The target is a serine/threonine protein phosphatase 1 from Enterobacterales.

Target sequence: MRAVRGNHEQMALDALASSQPMLWFMNGGDWLTRLTAEQTVQAEMLFTLCQRLPWILEIRCRHNTHVIAHADYPSPIYQWQKKVDLHQVLWSRERLMKKSGGIIGADHFWFGHTPLRRRMDFDNVHYIDTGAVFGGQLTLAQIQ

Starting minibinder: MSKREEILRIIELAQFIAAENGTVEVRAILLDGEQWYIRVDPERHGDGTVDFTVYVRKEPPNN

Co-folded model of the target and the binder:
């Protein structure tokens, strides 16, 4: 599939010109490396979802299962039907502040909400809201 | 963002991932507590285009 790549490269250039926070996710602050158009569009979609999320989003791909939530997941064990405190999903900083380990039940967890100077990763947990508020560096792993 | 816009954005992300990775399944809990299921099946053609079959449904509440 190559028709998508051409359009996505132009979309990435347009996003750079518009000063989108997505660029801070992919390249970090004042440093910009052109990603493929696909990576830029994926990162923009993830950033938009992080800012305006459903409470929890589970994405099952061929190789991995990813979970995205606004701020955190308030358990060391993730299960889709498990009842959890949704206030903590939206607002918790506890796992981040304790630098706790990962979460069992999916391959990767992606959280935003708490602005950081750089992306922080603890086992399979990734806090990705970094650059726009503090002028710091943003990075984002490609979901596959 | 309206609920329709949220669902459409999730579909777009799923299609983007599926184009490179094969079938993608997404389950979402929205801000109003509704649960949604989305599945995207890609089909790549010889001319390089990709068609998507998209299944979307609202799931019953988690009890």
């Amino acid at each position: 599939m190559r028709a998508v790549r051409g359009n996505h490269e132009q979309m990435a250039l347009d996003a750079l010109a518009s000063s989108q926070p997505m660029l801070w996710f992919m390249n970090g602050g004042d440093w910009l490396t052109r990603l493929t158009a696909e990576q830029t569009v994926q990162a923009e979609m993830l950033f938009t979802l992080c800012q305006r999320l459903p409470w929890i989003l589970e994405i099952r791909c061929r190789h991995n299962t990813h979970v995205i939530a606004h701020a955190d997941y308030p358990s060391p064990i993730y299960q889709w039907q498990k009842k959890v405190d949704l206030h903590q999903v939206l607002w918790s900083r506890e796992r981040l502040m304790k630098k706790s380990g990962g979460i069992i039940g999916a391959d990767h967890f992606w959280f935003g909400h708490t602005p950081l100077r750089r992306r922080m990763d603890f086992d399979n947990v990734h806090y990705i809201d970094t650059g726009a508020v503090f002028g710091g560096q943003l990075t984002l792993a490609q979901i596959q | 963002m309206s609920k329709r816009e949220e669902i459409l954005r999730i579909i777009e992300l799923a299609q983007f991932i599926a184009a490179e990775n094969g079938t993608v399944e997404v389950r979402a809990i929205l801000l109003d507590g509704e649960q949604w299921y989305i599945r995207v099946d890609p089909e790549r053609h010889g001319d390089g285009t990709v068609d998507f079959t998209v299944y979307v449904r609202k799931e019953p509440p988690n009890n």

All structures and effects described here come from computational predictions of the interface, not from measurements.

## Mutant 1: I29F

I29F left predicted affinity essentially unchanged. Like the isoleucine, Phe29 in the binder's first strand made backbone hydrogen bonds to target Trp55 and Ile56. Its ring lay against target Trp55 and Trp80 but lost the Ile56 packing. The starting design remained the current lead.

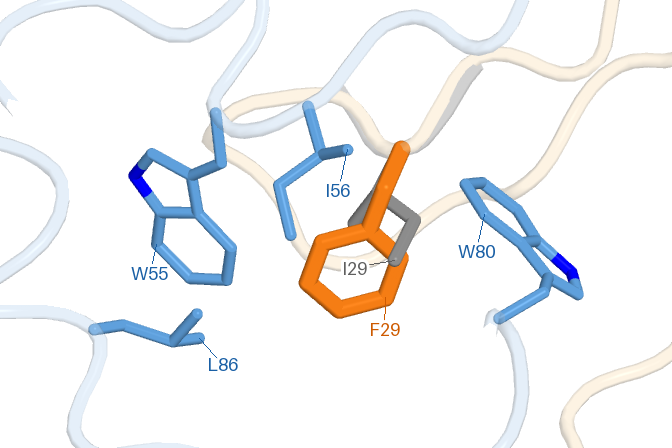
I29F, with the old side chain gray, the new one orange, and target Trp55, Ile56, Trp80 and Leu86 blue. Each close-up shows one of several predicted models, with close polar atoms joined by dashes; the text follows the consensus of the predictions, so the two can differ.

## Mutant 2: I10F, L30I, L31F, N62F

The combination of I10F, L30I, L31F and N62F underperformed in silico. The binder shifted, its residue 10 trading target Leu57 for Pro54 and its Phe31 adding target Arg52. Binder residue 30 left target Pro54, and residue 62 lost its hydrogen bond to target Gln81. These losses may have outweighed the added aromatic surface.

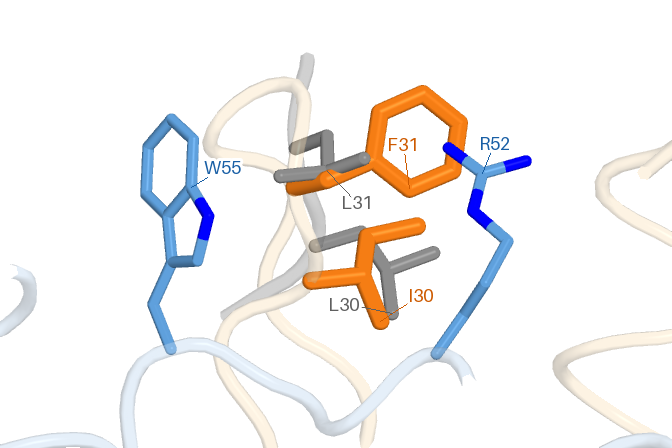
L31F and L30I beside target Arg52 and Trp55.

## Mutant 3: R9E

R9E made little difference to predicted affinity. This residue on the binder's helix moved from target Thr48 to Leu53. Neither side chain formed a salt bridge, which may be why reversing the charge was tolerated.

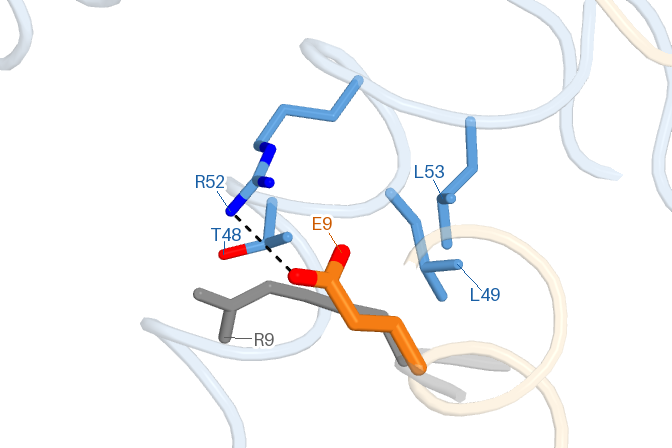
R9E with target Thr48, Leu49, Arg52 and Leu53.

## Mutant 4: L13V, F16Y, E25M

With L13V, F16Y and E25M, predicted affinity decreased. The binder's shorter Val13 kept target Leu49 but lost Met45, while its residue 16 left the target's Glu38–Met45 stretch for Met22 and Leu23. Binder Met25 preserved the backbone bond to target Arg60, so displaced helix packing seemed the likelier cause.

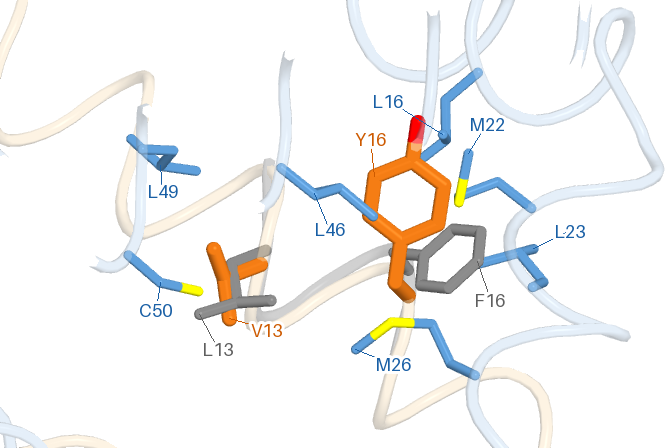
F16Y and L13V with target Met22, Leu23 and Leu49.

## Mutant 5: I17V, R27W, R44D

Together, I17V, R27W and R44D were expected to hurt. Binder Trp27 kept its backbone bond to target Glu58 but could not replace arginine's salt bridge to it, and the binder's smaller Val17 lost target Ile59. Either loss could have mattered. Binder residue 44 had no consistent partner in either form.

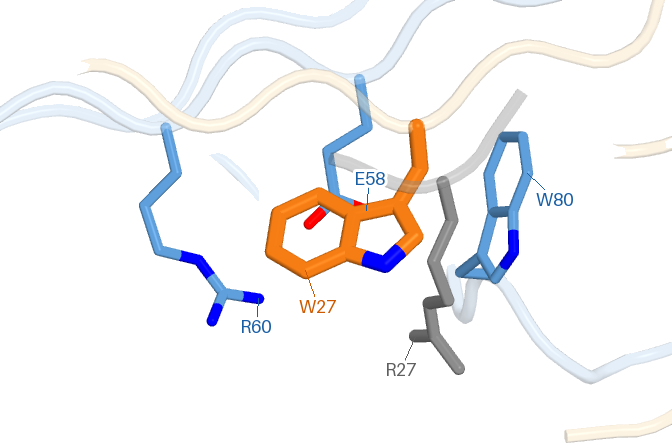
R27W beside target Glu58, Arg60 and Trp80.

## Mutant 6: Q35P

Q35P increased predicted affinity, and this mutant became the current lead. Gln35, in the binder's second strand, had only grazed target Trp80, whereas proline rested against target Gln81. The binder also shifted, letting its Tyr37 pack against and hydrogen-bond to target Trp80, so part of the benefit may have been indirect.

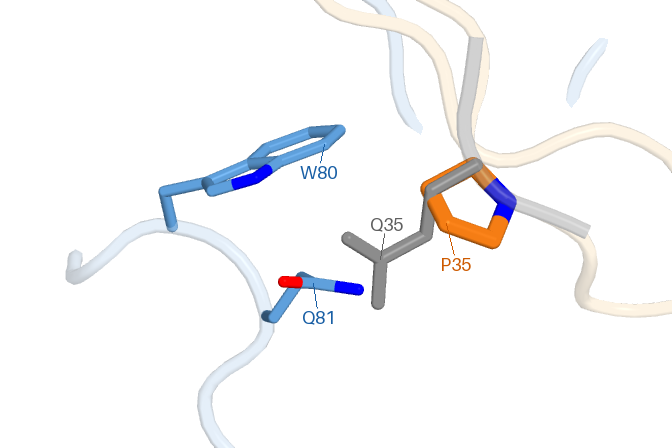
Q35P beside target Trp80 and Gln81.

## Mutant 7: Q15L, T23E, P35Q, T49V

A mutant carrying Q15L, T23E, P35Q and T49V underperformed the current lead in silico. The binder's restored Gln35 contacted target Trp80 and Gln81, and its Val49 reached target Arg2. However, binder Tyr37 lost its hydrogen bond and binder Glu25 its salt bridge to target Arg60. This fitted a useful role for proline, though the reversion was not isolated.

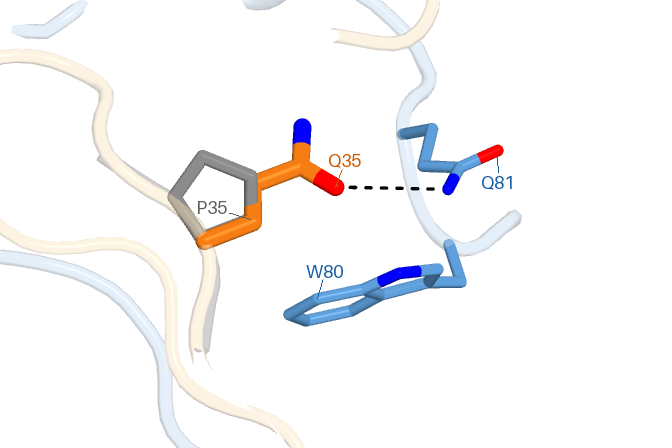
P35Q beside target Trp80 and Gln81.

## Mutant 8: R9M

R9M was expected neither to help nor to hurt, and was not kept. Binder Arg9 had only brushed target Met45 and Leu49. Methionine settled against target Leu53, a reasonable hydrophobic match that apparently added little.

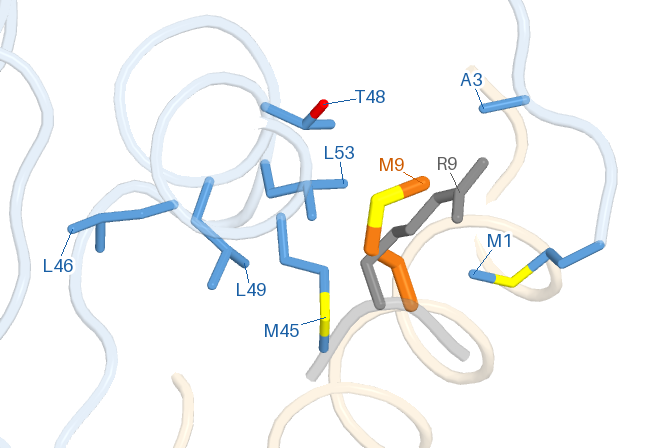
R9M with target Met45, Leu49 and Leu53.

## Mutant 9: R4K, F16K, I29Y, V56R

R4K, F16K, I29Y and V56R sharply decreased predicted affinity, and the binder could no longer be placed reliably. Its Phe16 had lain against target Trp31, and its Ile29 against target Trp80 and Gln81, while the other two positions lacked stable contacts. Charge or polarity at those packing sites was a plausible but unproven cause.

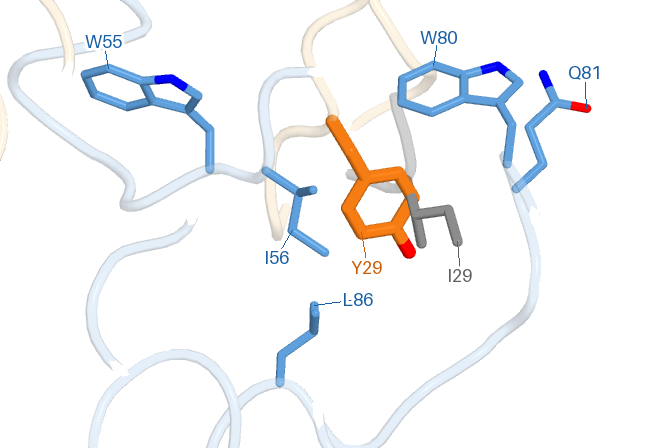
I29Y with target Trp55, Ile56, Trp80 and Gln81.

## Mutant 10: R9M, N21F, L31Q

Combining R9M, N21F and L31Q gave a mutant that outperformed the current lead in silico and replaced it. In a shifted pose, binder Met9 nestled among target Leu49, Cys50, Leu53 and Pro54, and binder residue 21 exchanged target Gln144 for Met26, Cys61 and Arg62. Binder Gln31 kept target Leu53 and gained a backbone hydrogen bond to target Trp55. Since R9M alone had been neutral, the gain apparently needed at least one of the other changes.

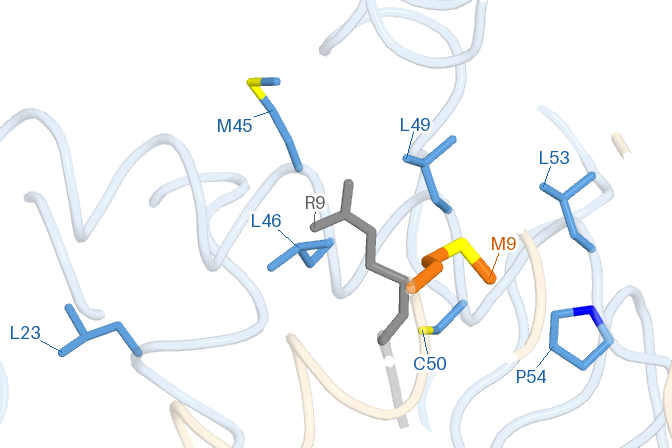
R9M with target Leu49, Cys50, Leu53 and Pro54.

## Mutant 11: F21N, I29T, Q31L, R44K

The set F21N, I29T, Q31L and R44K was expected to hurt. Binder Asn21 returned to target Gln144, and binder residue 31 lost its hydrogen bond. The binder's Thr29 maintained strand pairing but no longer packed against target Ile56 or Trp80, suggesting that a small polar side chain suited this hydrophobic patch poorly.

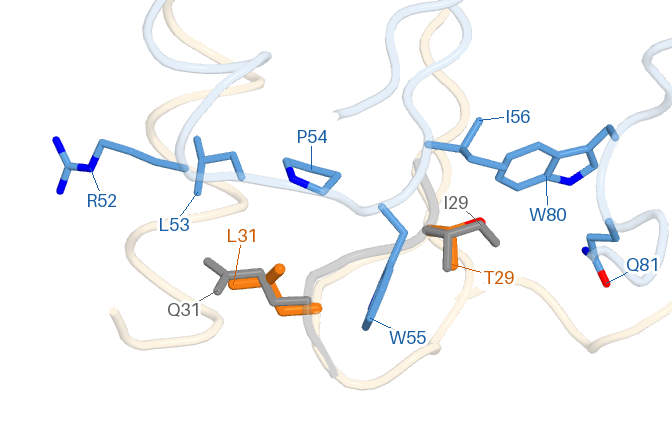
I29T and Q31L with target Leu53, Trp55, Ile56 and Trp80.

## Mutant 12: L13Y, E20D, E25I, P60L

After L13Y, E20D, E25I and P60L, predicted affinity decreased. Binder Leu13 had sat among target Met22, Leu46, Phe47 and Cys50; tyrosine, perhaps too bulky, found no lasting contact. The binder's shorter Asp20 lost both the salt bridge to target Arg34 and the packing against target Met26. Backbone bonds from binder positions 25 and 60 survived, pointing toward the helix changes.

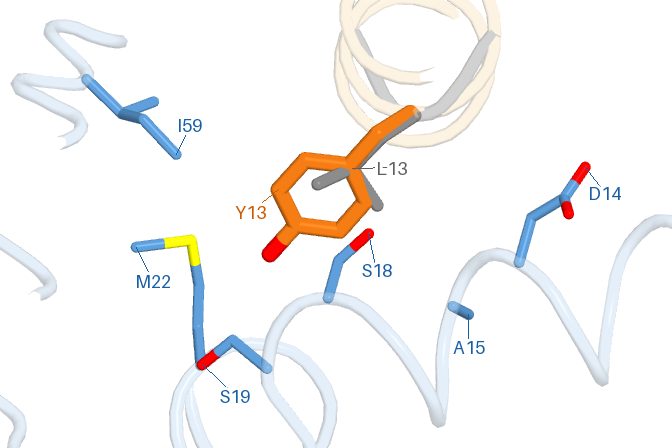
L13Y with target Ala15, Ser18, Ser19 and Met22.

## Mutant 13: M9A, E12T, F21N

M9A, E12T and F21N left predicted affinity about level, so the current lead stood. Binder Ala9 gave up most of methionine's packing, while binder Thr12 still touched target Leu46. The binder's Asn21 hydrogen-bonded to the backbone of target Ile143, and its Gln31 to that of target Leu53, possibly compensating. Neither Met9 nor Phe21 thus appeared indispensable to the binder.

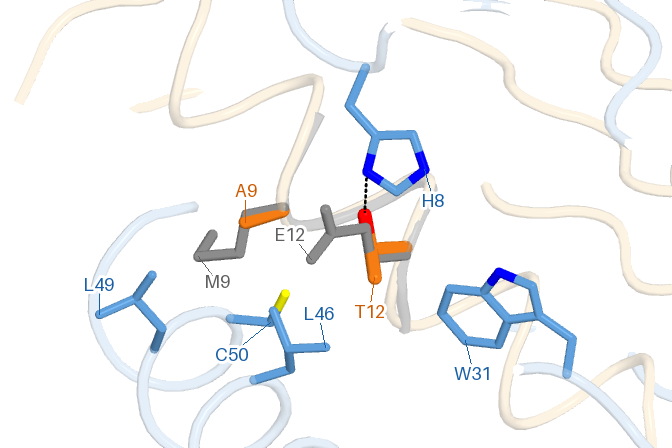
M9A and E12T with target Leu46, Leu49 and Cys50.

## Mutant 14: R27E, I29V, R44M

The mutant with R27E, I29V and R44M underperformed severely in silico and yielded no trustworthy pose. Binder Arg27 had formed a salt bridge with target Glu58, which a glutamate would probably repel. Valine may also have thinned the packing against target Trp55, Ile56 and Trp80, but the effects could not be separated.

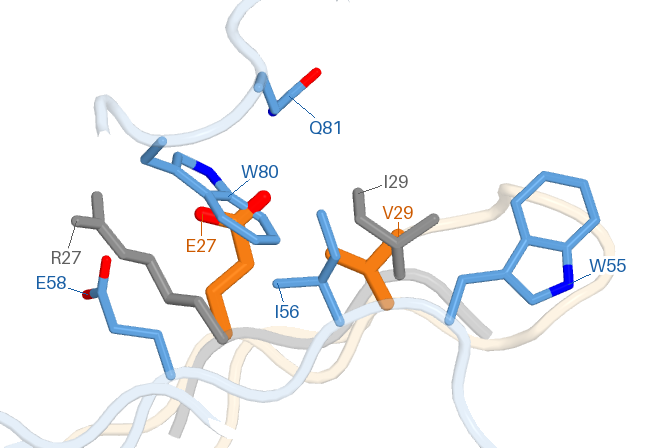
I29V and R27E, laid onto the earlier pose, with target Trp55, Ile56, Glu58 and Trp80.

## Mutant 15: E12R

E12R roughly matched the current lead in silico and was not adopted. Both side chains leaned on target Leu46, presumably through their aliphatic portions, leaving charge with little role.

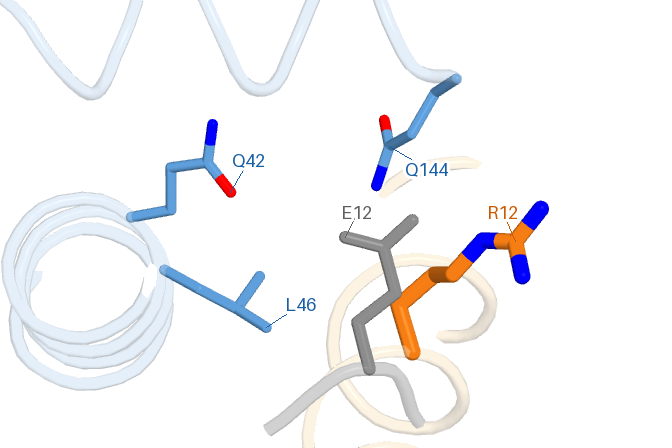
E12R with target Gln42, Leu46 and Gln144.

## Mutant 16: E12R, I29F, P35Y, P60E

With E12R, I29F, P35Y and P60E, predicted affinity increased, and all four were kept. Binder Phe29 retained target Trp55, Ile56 and Trp80 and also reached Leu86. The other three positions kept their partners, while binder Glu59 gained a hydrogen bond to target Gln81. E12R and I29F had each been neutral alone, the latter in the starting design, so the gain could have come from P35Y, P60E or the changed context.

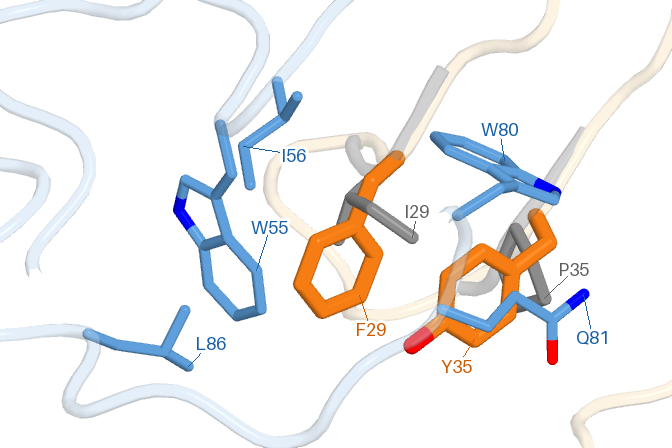
I29F and P35Y with target Trp55, Ile56, Trp80, Gln81 and Leu86.

## The resulting design

Mutant 16 was the best overall and far outperformed the starting design in silico. It carried R9M, E12R, N21F, I29F, L31Q, Q35Y (by way of proline) and P60E.

Final sequence: MSKREEILMIIRLAQFIAAEFGTVEVRAFLQDGEYWYIRVDPERHGDGTVDFTVYVRKEEPNN

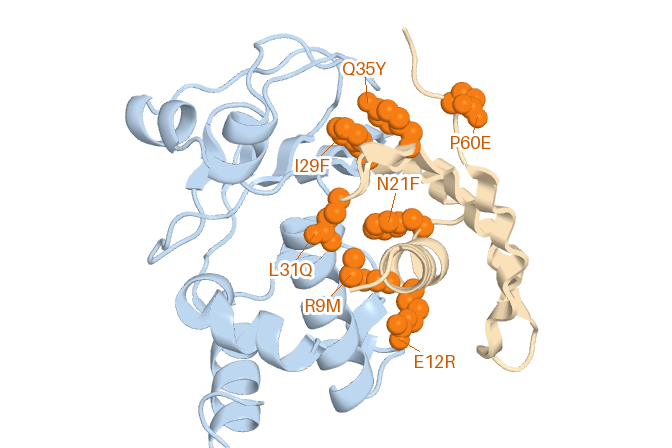
The final complex, with the target pale blue, the binder pale orange and side chains that differ from the start as orange spheres.

## What this target wants

The predictions favor a binder strand whose residues 25, 27 and 29 pair with the target backbone at Arg60, Glu58, Ile56 and Trp55. They favor arginine at binder position 27, opposite target Glu58, and isoleucine or phenylalanine at 29, against target Trp80. Proline or tyrosine at binder position 35 suits the surface around target Gln81, and binder Gln31 may help, though it was never tested alone.

On the binder's helix, the preferred pattern is hydrophobic Leu13, Phe16 and Ile17, with Glu20 long enough to reach target Arg34. Binder positions 9, 12 and 21 appear more forgiving.

The changes to avoid in the binder, all inferred from combined mutants, are removing or reversing the charge at 27, making 29 smaller or more polar, shortening 13, 17 or 20, and placing tyrosine at 13 or 16 or lysine at 16.